Biochemist: What surface does this nanobody cover on its target, the coenzyme PQQ biosynthesis protein PqqD from the Terrabacteria group?

The target sequence is: MGINFAMRVSVPEDVLIRELDGESVILNLKSERYFGLDEVGTRMWEVLSTSETIADAYQTLLSEYDVVPEQLQSDLDNLLEQLIQNGLINVSN

The starting nanobody is: QVQLVESGGGLVQAGGSLRLSCAASERISSNYLLGWFRQAPGKEREFVAAILWSDGSTDYADSVKGRFTISRDNNKNTISLQMNSLKPEDTAVYYCAAIRLSVSGGFGELDVHWGQGTQVTVSS

Here is the predicted structure of the unmutated complex.
Amino acid sequence: MGINFAMRVSVPEDVLIRELDGESVILNLKSERYFGLDEVGTRMWEVLSTSETIADAYQTLLSEYDVVPEQLQSDLDNLLEQLIQNGLINVSN
Amino acid sequence: QVQLVESGGGLVQAGGSLRLSCAASERISSNYLLGWFRQAPGKEREFVAAILWSDGSTDYADSVKGRFTISRDNNKNTISLQMNSLKPEDTAVYYCAAIRLSVSGGFGELDVHWGQGTQVTVSS
Repeated sequence: MGINFAMRVSVPEDVLIRELDGESVILNLKSERYFGLDEVGTRMWEVLSTSETIADAYQTLLSEYDVVPEQLQSDLDNLLEQLIQNGLINVSN
Repeated sequence: QVQLVESGGGLVQAGGSLRLSCAASERISSNYLLGWFRQAPGKEREFVAAILWSDGSTDYADSVKGRFTISRDNNKNTISLQMNSLKPEDTAVYYCAAIRLSVSGGFGELDVHWGQGTQVTVSS
């Protein structure tokens, strides 16, 4: 199921992210599980976390990457699903 | 199996200093992030400091920035945490961690190896 791009994202208080050399480590301090983002995933996270809505983030990323719009939408949707499933991000209206 | 052993903990008066050390049982490759975490009684474990093995770049929690310094020694396969200007709120069990940075497909869960911890107690 796709995520409604009109929604907002927030990062739970028990989740930390540290960027090192263009990649990222995301720490879920409560579950003590740790996750990585490669360079593209790191940029997607950064834009998501600084945008008003997912739709705004999508438009920003579309301007930054030479990618077919439908592919970016799919990639963003997949990343968001993984982040939500692992308790690393919340979505809300 | 990578094993981590912390040392250097103890009792110290407020304003004092301690140096923690963490030795890895196997040579650490360049794709690792090493760091220190701490847990006070009744609290969740929190990040303190990290160092990227490949280039020595560092990151610190705001609460310790300017007082704590993380460093590495490639030859001894160790990291250290120099803790200065210690406060009672720094009292905790300090854990060393090694995190292998290995992700394909943009996102993935990482392997984390934890030490057993070393107690730091700062008296007022």

Structural biologist: It covers the target's strands, from Arg18 to Leu37, and its CDR3 loop reaches the helix bearing target Leu79 and Leu83. Numbering runs sequentially along each chain, not by an antibody scheme. The structures are predicted, and every shift in binding is computed from them rather than measured.

Biochemist: Call the best design so far the parent. What does changing Asp55 to Ser in its CDR2 do?

Structural biologist: It is predicted to boost binding greatly. Asp55 sits near target Asp21, another negative charge, whereas serine hydrogen-bonds to it. Binder Leu52 and Ser57 also engage Asp21 now, so removing the repulsion probably lets the loop settle. This mutant becomes the parent.

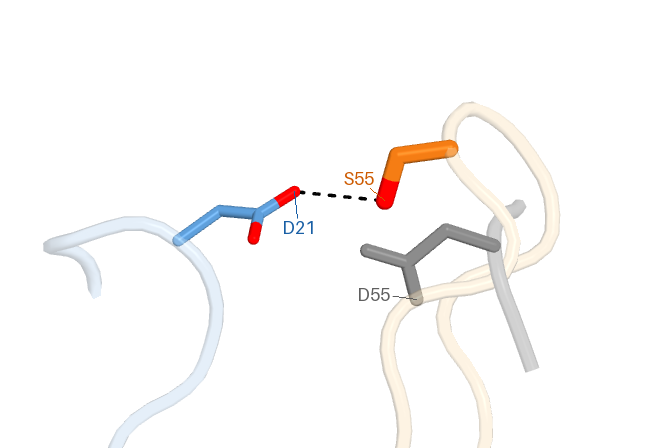
Asp55 to Ser beside target Asp21, with the old side chain gray, the new one orange and the target blue. Throughout, dashed lines are the polar contacts of just the one model drawn; the discussion ignores those that don't recur across predictions.

Biochemist: And Ser55 back to Asp, with Phe107 to Tyr in CDR3?

Structural biologist: Predicted affinity falls sharply. Binder positions 55 and 57 lose their hydrogen bonds to target Asp21. Phe107 occupies a largely hydrophobic pocket of target Phe35, Leu37, Leu79, Gln82, Leu83 and Leu88, and tyrosine misses Leu83 and Leu88. Both changes may contribute.

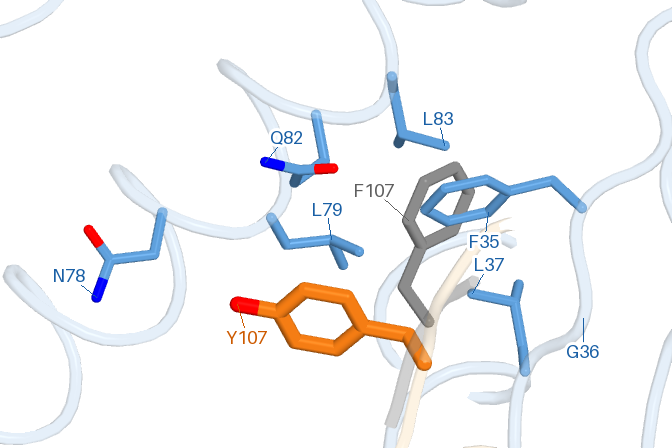
Phe107 to Tyr among target Phe35, Leu37, Leu79 and Leu83.

Biochemist: What about Ile99 to Phe and Val103 to Phe, both in CDR3?

Structural biologist: That mutant is predicted to bind better. Ile99 only grazes target Tyr34, while Phe99 rests against it and Val25. Position 103 extends its reach from target Gly36 to Leu37 and Asp38. The rings plausibly bury more surface, though their contributions cannot be separated. Both carry forward.

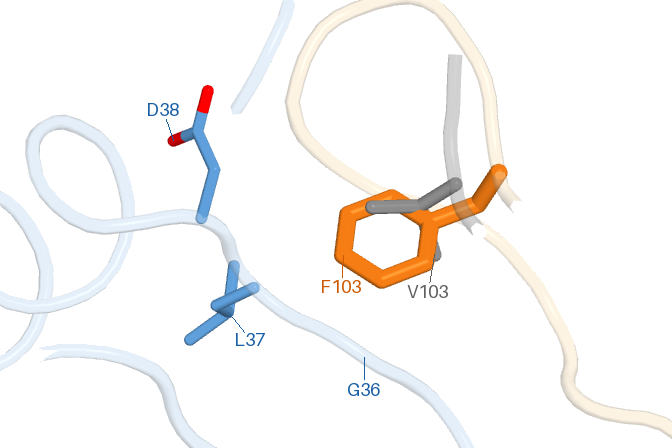
Val103 to Phe beside target Gly36, Leu37 and Asp38.

Biochemist: Staying in CDR3, how do Arg100 to Gln, Ser104 to Asn, Gly106 to Asn and Val112 to Ala fare?

Structural biologist: Together they are expected to enhance affinity. Asn106 keeps glycine's backbone hydrogen bond to target Asp38, adds one through its side chain, and touches target Val40. Ala112 still meets target Tyr34, which gains a hydrogen bond from binder Trp114. Positions 100 and 104 make no lasting contact before or after. No single change can take the credit, and all join the parent.

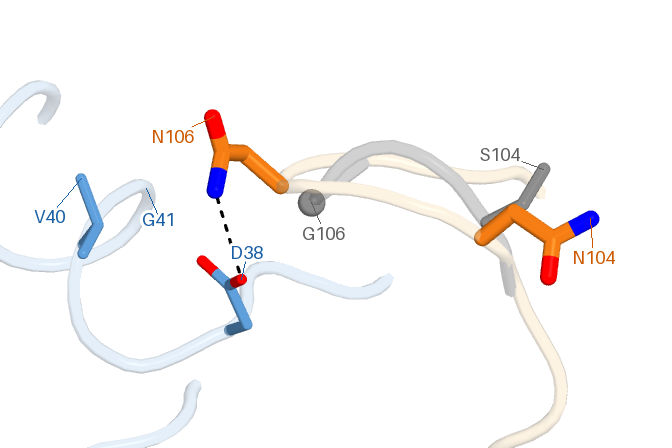
Gly106 to Asn and Ser104 to Asn, with target Asp38, Val40 and Gly41.

Biochemist: What happens with Asp59 to Arg in CDR2 and Gly105 to Ser in CDR3?

Structural biologist: The pair is predicted to diminish binding greatly. Asp59 forms a salt bridge with target Arg18; arginine cannot, and lies against target Leu16 instead. Position 105 skims target Asp38 either way, making the charge reversal the likelier cause.

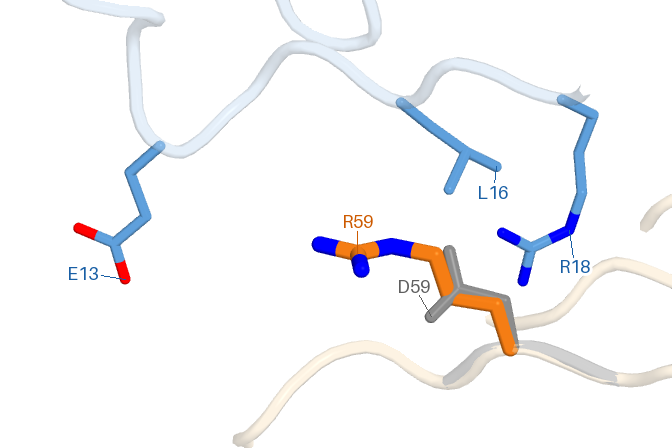
Asp59 to Arg near target Glu13, Leu16 and Arg18, with the old binder overlaid on the new pose.

Biochemist: And Asn106 to Ala with Leu110 to Val, in CDR3?

Structural biologist: Predicted affinity is about unchanged, so the parent stays. Ala106 gives up the side-chain contacts with target Asp38 and Val40. Val110 loses target Val25 and Gly36 but still touches Tyr34 and Phe35. Both keep their backbone hydrogen bonds, to Asp38 and Tyr34 respectively, which may matter more than the lost contacts.

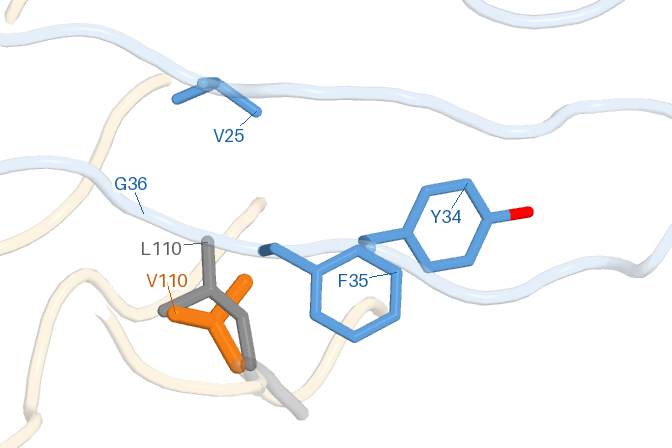
Leu110 to Val beside target Val25, Tyr34, Phe35 and Gly36.

Biochemist: At the same positions, what about Asn106 to Asp and Leu110 to Phe?

Structural biologist: This mutant is far inferior by the score. Asp106 retains the backbone bond but puts a negative charge beside target Asp38. Phe110 touches the same residues as leucine. Repulsion seems likely, although the ring's bulk could also cost something.

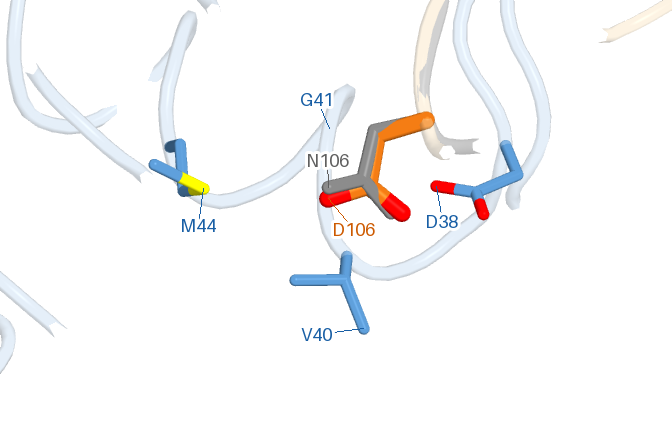
Asn106 to Asp with target Asp38, Val40 and Gly41.

Biochemist: In CDR2, what do Leu52 to Tyr and Ser57 to Gly do?

Structural biologist: They are expected to reduce affinity substantially. Leu52 lies against target Leu20 and Asp21, but tyrosine keeps only Leu20. Glycine lacks the hydroxyl that Ser57 offers Asp21. Both changes appear to loosen the hold on that aspartate.

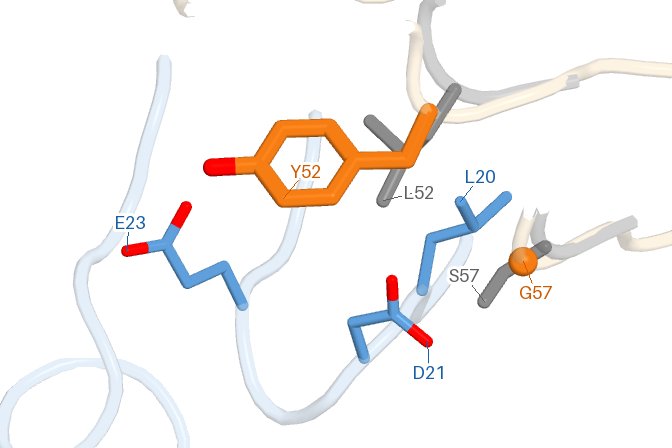
Leu52 to Tyr and Ser57 to Gly near target Leu20, Asp21 and Glu23.

Biochemist: How about Ser57 to Asn, plus Leu101 to Glu, Gly105 to Asn and Phe107 to His in CDR3?

Structural biologist: The mutant is predicted to bind much worse. His107 hydrogen-bonds to target Asn78 but loses much of the pocket, including Leu37, Leu83 and Leu88. Position 101 trades a faint contact with target Val25 for a like charge near Glu23, and binder Glu109 loses its salt bridge to target Arg33. Positions 57 and 105 keep their contacts, so they seem less responsible.

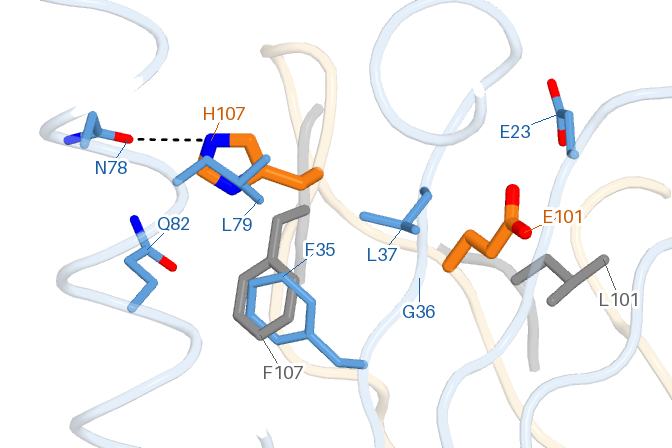
Phe107 to His and Leu101 to Glu, with target Glu23, Phe35, Asn78 and Leu79.

Biochemist: What comes of Phe99 to Ile, Phe103 to Ile, Asn106 to Gly and Ala112 to Val?

Structural biologist: Predicted affinity falls steeply. In this parent Phe99 rests on target Leu27 and Tyr34, while isoleucine merely brushes Tyr34. Ile103 no longer reaches target Asp38, and Gly106 holds it only by the backbone. Val112 still meets Tyr34. Thinner packing along CDR3 is a reasonable explanation.

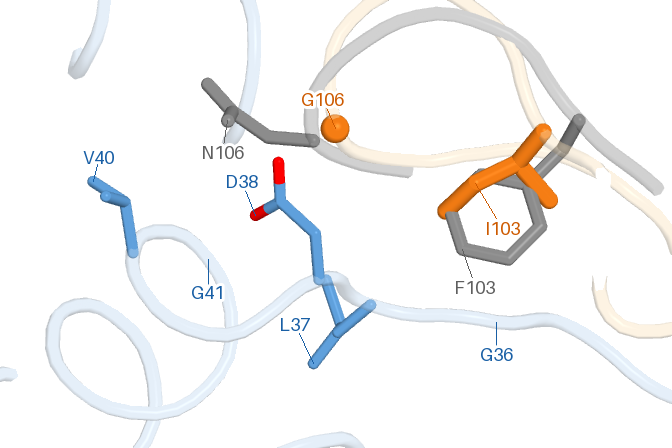
Asn106 to Gly and Phe103 to Ile beside target Gly36, Leu37, Asp38 and Val40.

Biochemist: And Leu33 to Trp in CDR1, with Phe99 to Met, Phe107 to Arg and Glu109 to Tyr in CDR3?

Structural biologist: These are predicted to diminish binding severely. The nanobody shifts, and Arg107 abandons the pocket, making only a backbone bond to target Gly36. Tyr109 gains neighbours but forfeits the bridge to target Arg33. Trp33 loses target Leu20, while Met99 adds Val25. A charge probably suits the greasy pocket poorly, but too much moves to isolate a cause.

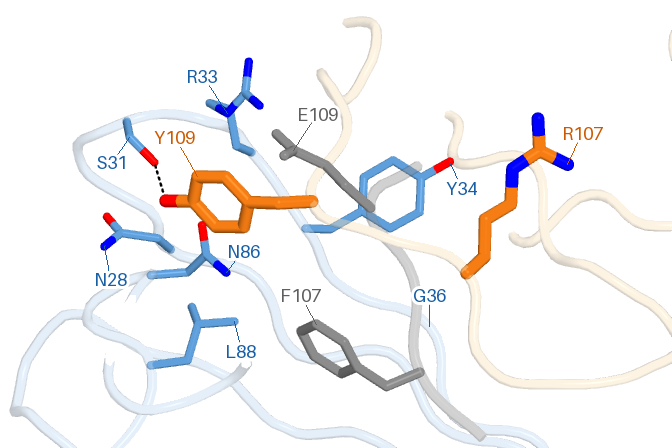
Glu109 to Tyr and Phe107 to Arg, with target Ser31, Arg33, Tyr34, Gly36 and Asn86.

Biochemist: What about Gly105 to Phe and Glu109 to Gln?

Structural biologist: That mutant is inferior by the score. Gln109 stays against target Phe35 but lacks the charge to pair with Arg33. Phe105 loses glycine's slight touch on target Asp38 and finds no stable partner. The missing salt bridge may explain the decline.

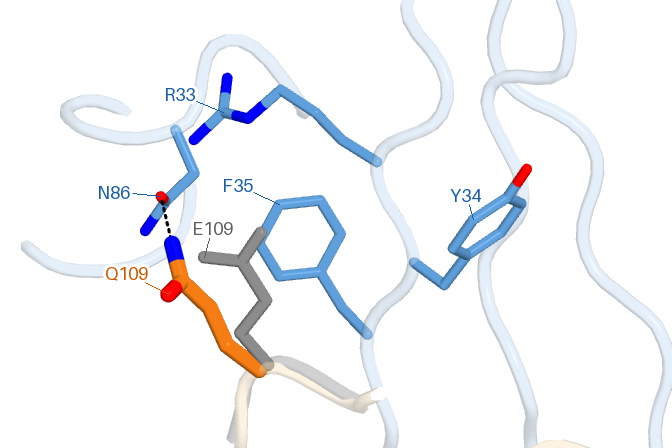
Glu109 to Gln near target Arg33, Tyr34, Phe35 and Asn86.

Biochemist: How do Phe99 to Asn and Phe103 to Pro compare with the parent?

Structural biologist: They are expected to reduce affinity greatly. Asn99 keeps target Tyr34 but loses Leu27, and Pro103 keeps target Gly36 and Leu37 but loses Asp38. Binder Trp114 also drops its hydrogen bond to Tyr34. Smaller side chains presumably cover less, and proline may constrain the loop.

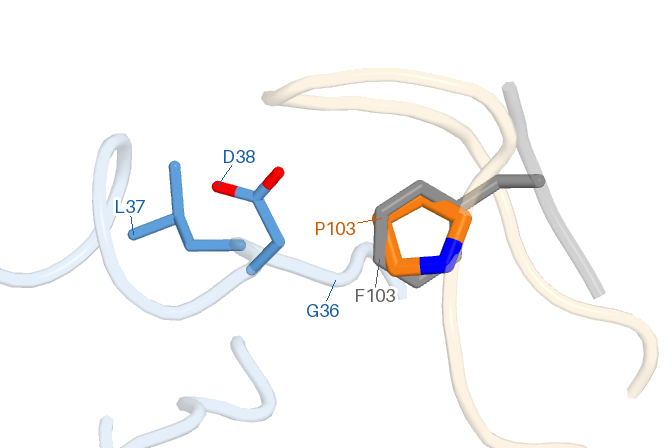
Phe103 to Pro beside target Gly36, Leu37 and Asp38.

Biochemist: And Phe99 to Trp with Phe107 to Leu?

Structural biologist: This mutant is predicted to bind worse. Trp99 preserves the contacts with target Leu27 and Tyr34. Leu107 remains in the pocket and gains a backbone hydrogen bond to target Gln82, but misses Leu79. It may fill the space less completely than a ring, though tryptophan could share the blame.

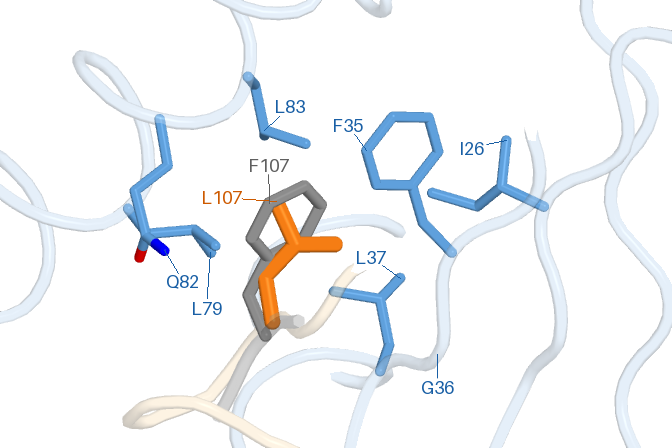
Phe107 to Leu among target Phe35, Leu37, Leu79, Gln82 and Leu83.

Biochemist: What does Phe107 to Tyr do alone?

Structural biologist: Predicted affinity falls. Tyrosine hydrogen-bonds to target Asn78 and the backbone of Asp75 and Leu79, yet loses Leu83 and Leu88. With the change isolated, the suggestion is that new polar bonds do not repay the lost hydrophobic fit.

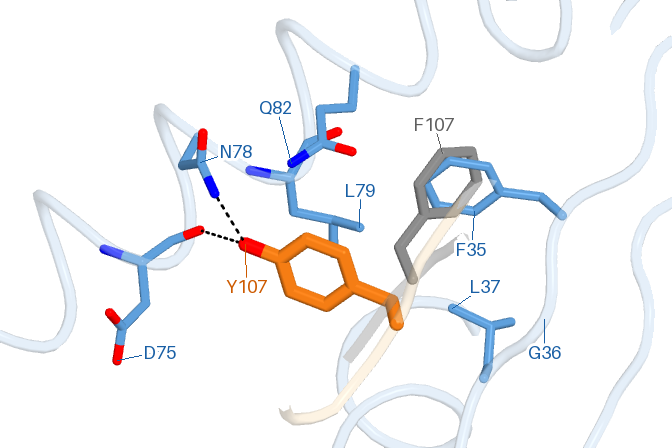
Phe107 to Tyr with target Phe35, Asp75, Asn78 and Leu79.

Biochemist: What about Ser55 to Asp together with Phe99 to Tyr?

Structural biologist: By the score, it is far inferior. Asp55 replaces a hydrogen bond with a like charge beside target Asp21, and binder Leu52 and Ser57 let go of that residue. Tyr99 retains target Tyr34 but not Leu27. Renewed repulsion fits the earlier results at position 55, though tyrosine may add to the loss.

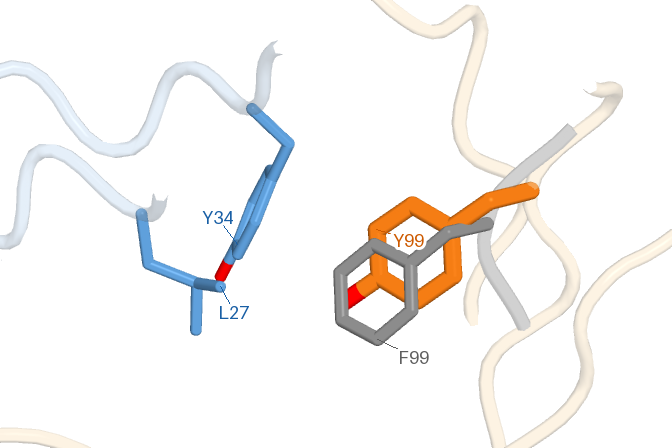
Phe99 to Tyr beside target Leu27 and Tyr34.

Biochemist: And Phe107 to Tyr with Leu110 to Pro?

Structural biologist: The pair is predicted to diminish binding markedly. The nanobody sits differently, and Tyr107 holds only target Phe35 and Gln82. Pro110 keeps a backbone bond to target Tyr34 but swaps leucine's broad packing for contact with Arg33. Binder Asn106 detaches from target Asp38. Proline may distort the stretch of CDR3 that follows the target strand.

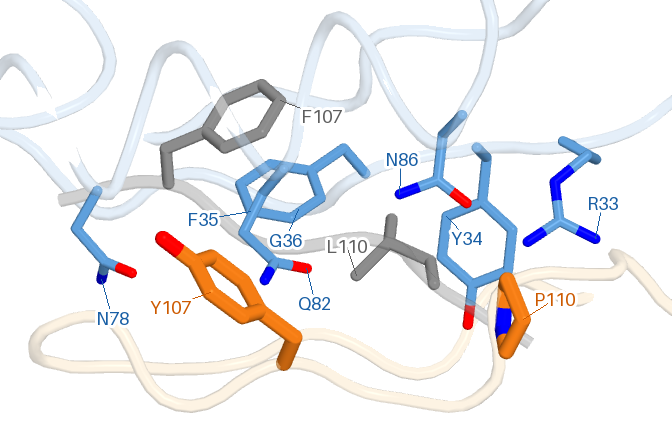
Phe107 to Tyr and Leu110 to Pro near target Arg33, Tyr34, Phe35 and Gln82, with the old binder overlaid on the new pose.

Biochemist: How does Ala50 to Ser in CDR2 fare with Phe103 to Asp, Phe107 to Trp and Leu110 to Phe?

Structural biologist: Predicted affinity falls a long way. Asp103 loses the ring's contacts, perhaps repelled by target Asp38. Trp107 reaches target Asn78 but not Leu83 or Leu88, and Phe110 retains only target Tyr34. Position 50 hardly meets target Leu20 in either form, so the damage probably lies in CDR3.

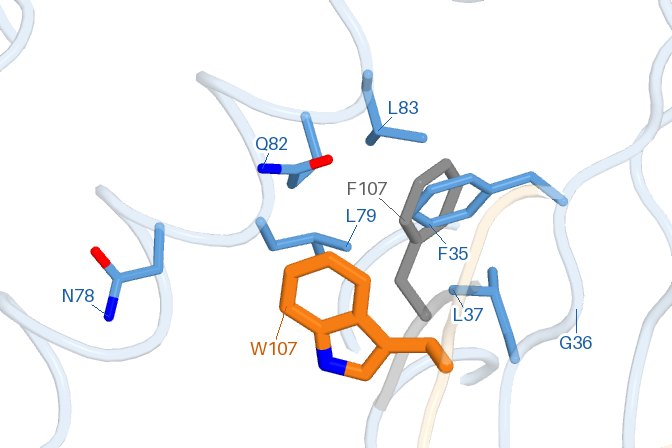
Phe107 to Trp among target Phe35, Leu37, Asn78, Leu79 and Leu83.

Biochemist: What about Asp59 to Ser by itself?

Structural biologist: It is predicted to bind far worse. Serine still touches target Leu20, but the salt bridge to Arg18 disappears, as does the backbone hydrogen bond from binder Tyr60 to that arginine. Alongside the Arg59 mutant, this argues for a negative charge here.

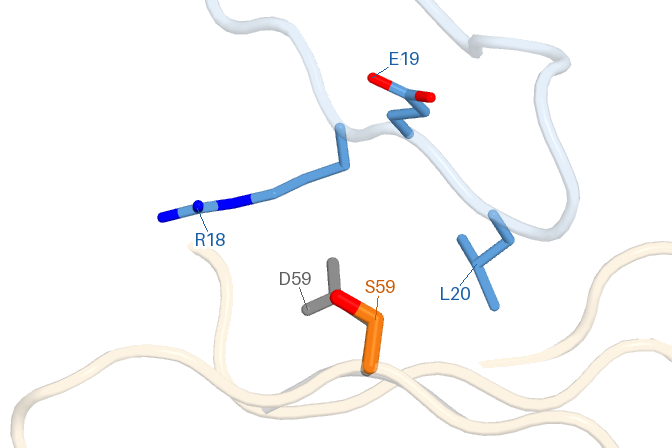
Asp59 to Ser near target Arg18, Glu19 and Leu20.

Biochemist: Which design comes out best overall?

Structural biologist: The one combining Asp55 to Ser, Ile99 to Phe, Arg100 to Gln, Val103 to Phe, Ser104 to Asn, Gly106 to Asn and Val112 to Ala. It is predicted to bind far better than the starting nanobody, and its interface is modelled with confidence.

Its sequence is: QVQLVESGGGLVQAGGSLRLSCAASERISSNYLLGWFRQAPGKEREFVAAILWSSGSTDYADSVKGRFTISRDNNKNTISLQMNSLKPEDTAVYYCAAFQLSFNGNFGELDAHWGQGTQVTVSS

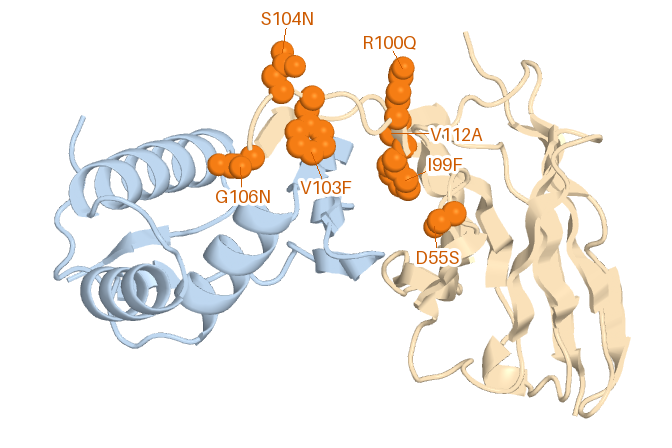
The whole final complex, with the target pale blue, the binder pale orange and side chains that differ from the start as orange spheres.

Biochemist: So what does this target want from a binder?

Structural biologist: In CDR2, the predictions favor matching each local charge: Asp59 opposite target Arg18, but neutral hydrogen-bond donors, Ser55 and Ser57, opposite target Asp21.

In CDR3, they favor Phe107 in the pocket between strand and helix; every mutant replacing it is inferior by the score, though only tyrosine appears as a lone change. They also favor phenylalanines at 99 and 103, judged as a pair, and probably Glu109 opposite target Arg33. The loop's backbone bonds to target Tyr34, Gly36 and Asp38 look worth preserving, while binder positions 106 and 110 tolerate alanine and valine together.

The predictions discourage acidic side chains near target Asp21 and, less certainly, Glu23 and Asp38. They also weigh against polar or charged residues at binder position 107, and possibly against proline where CDR3 runs along the target strand.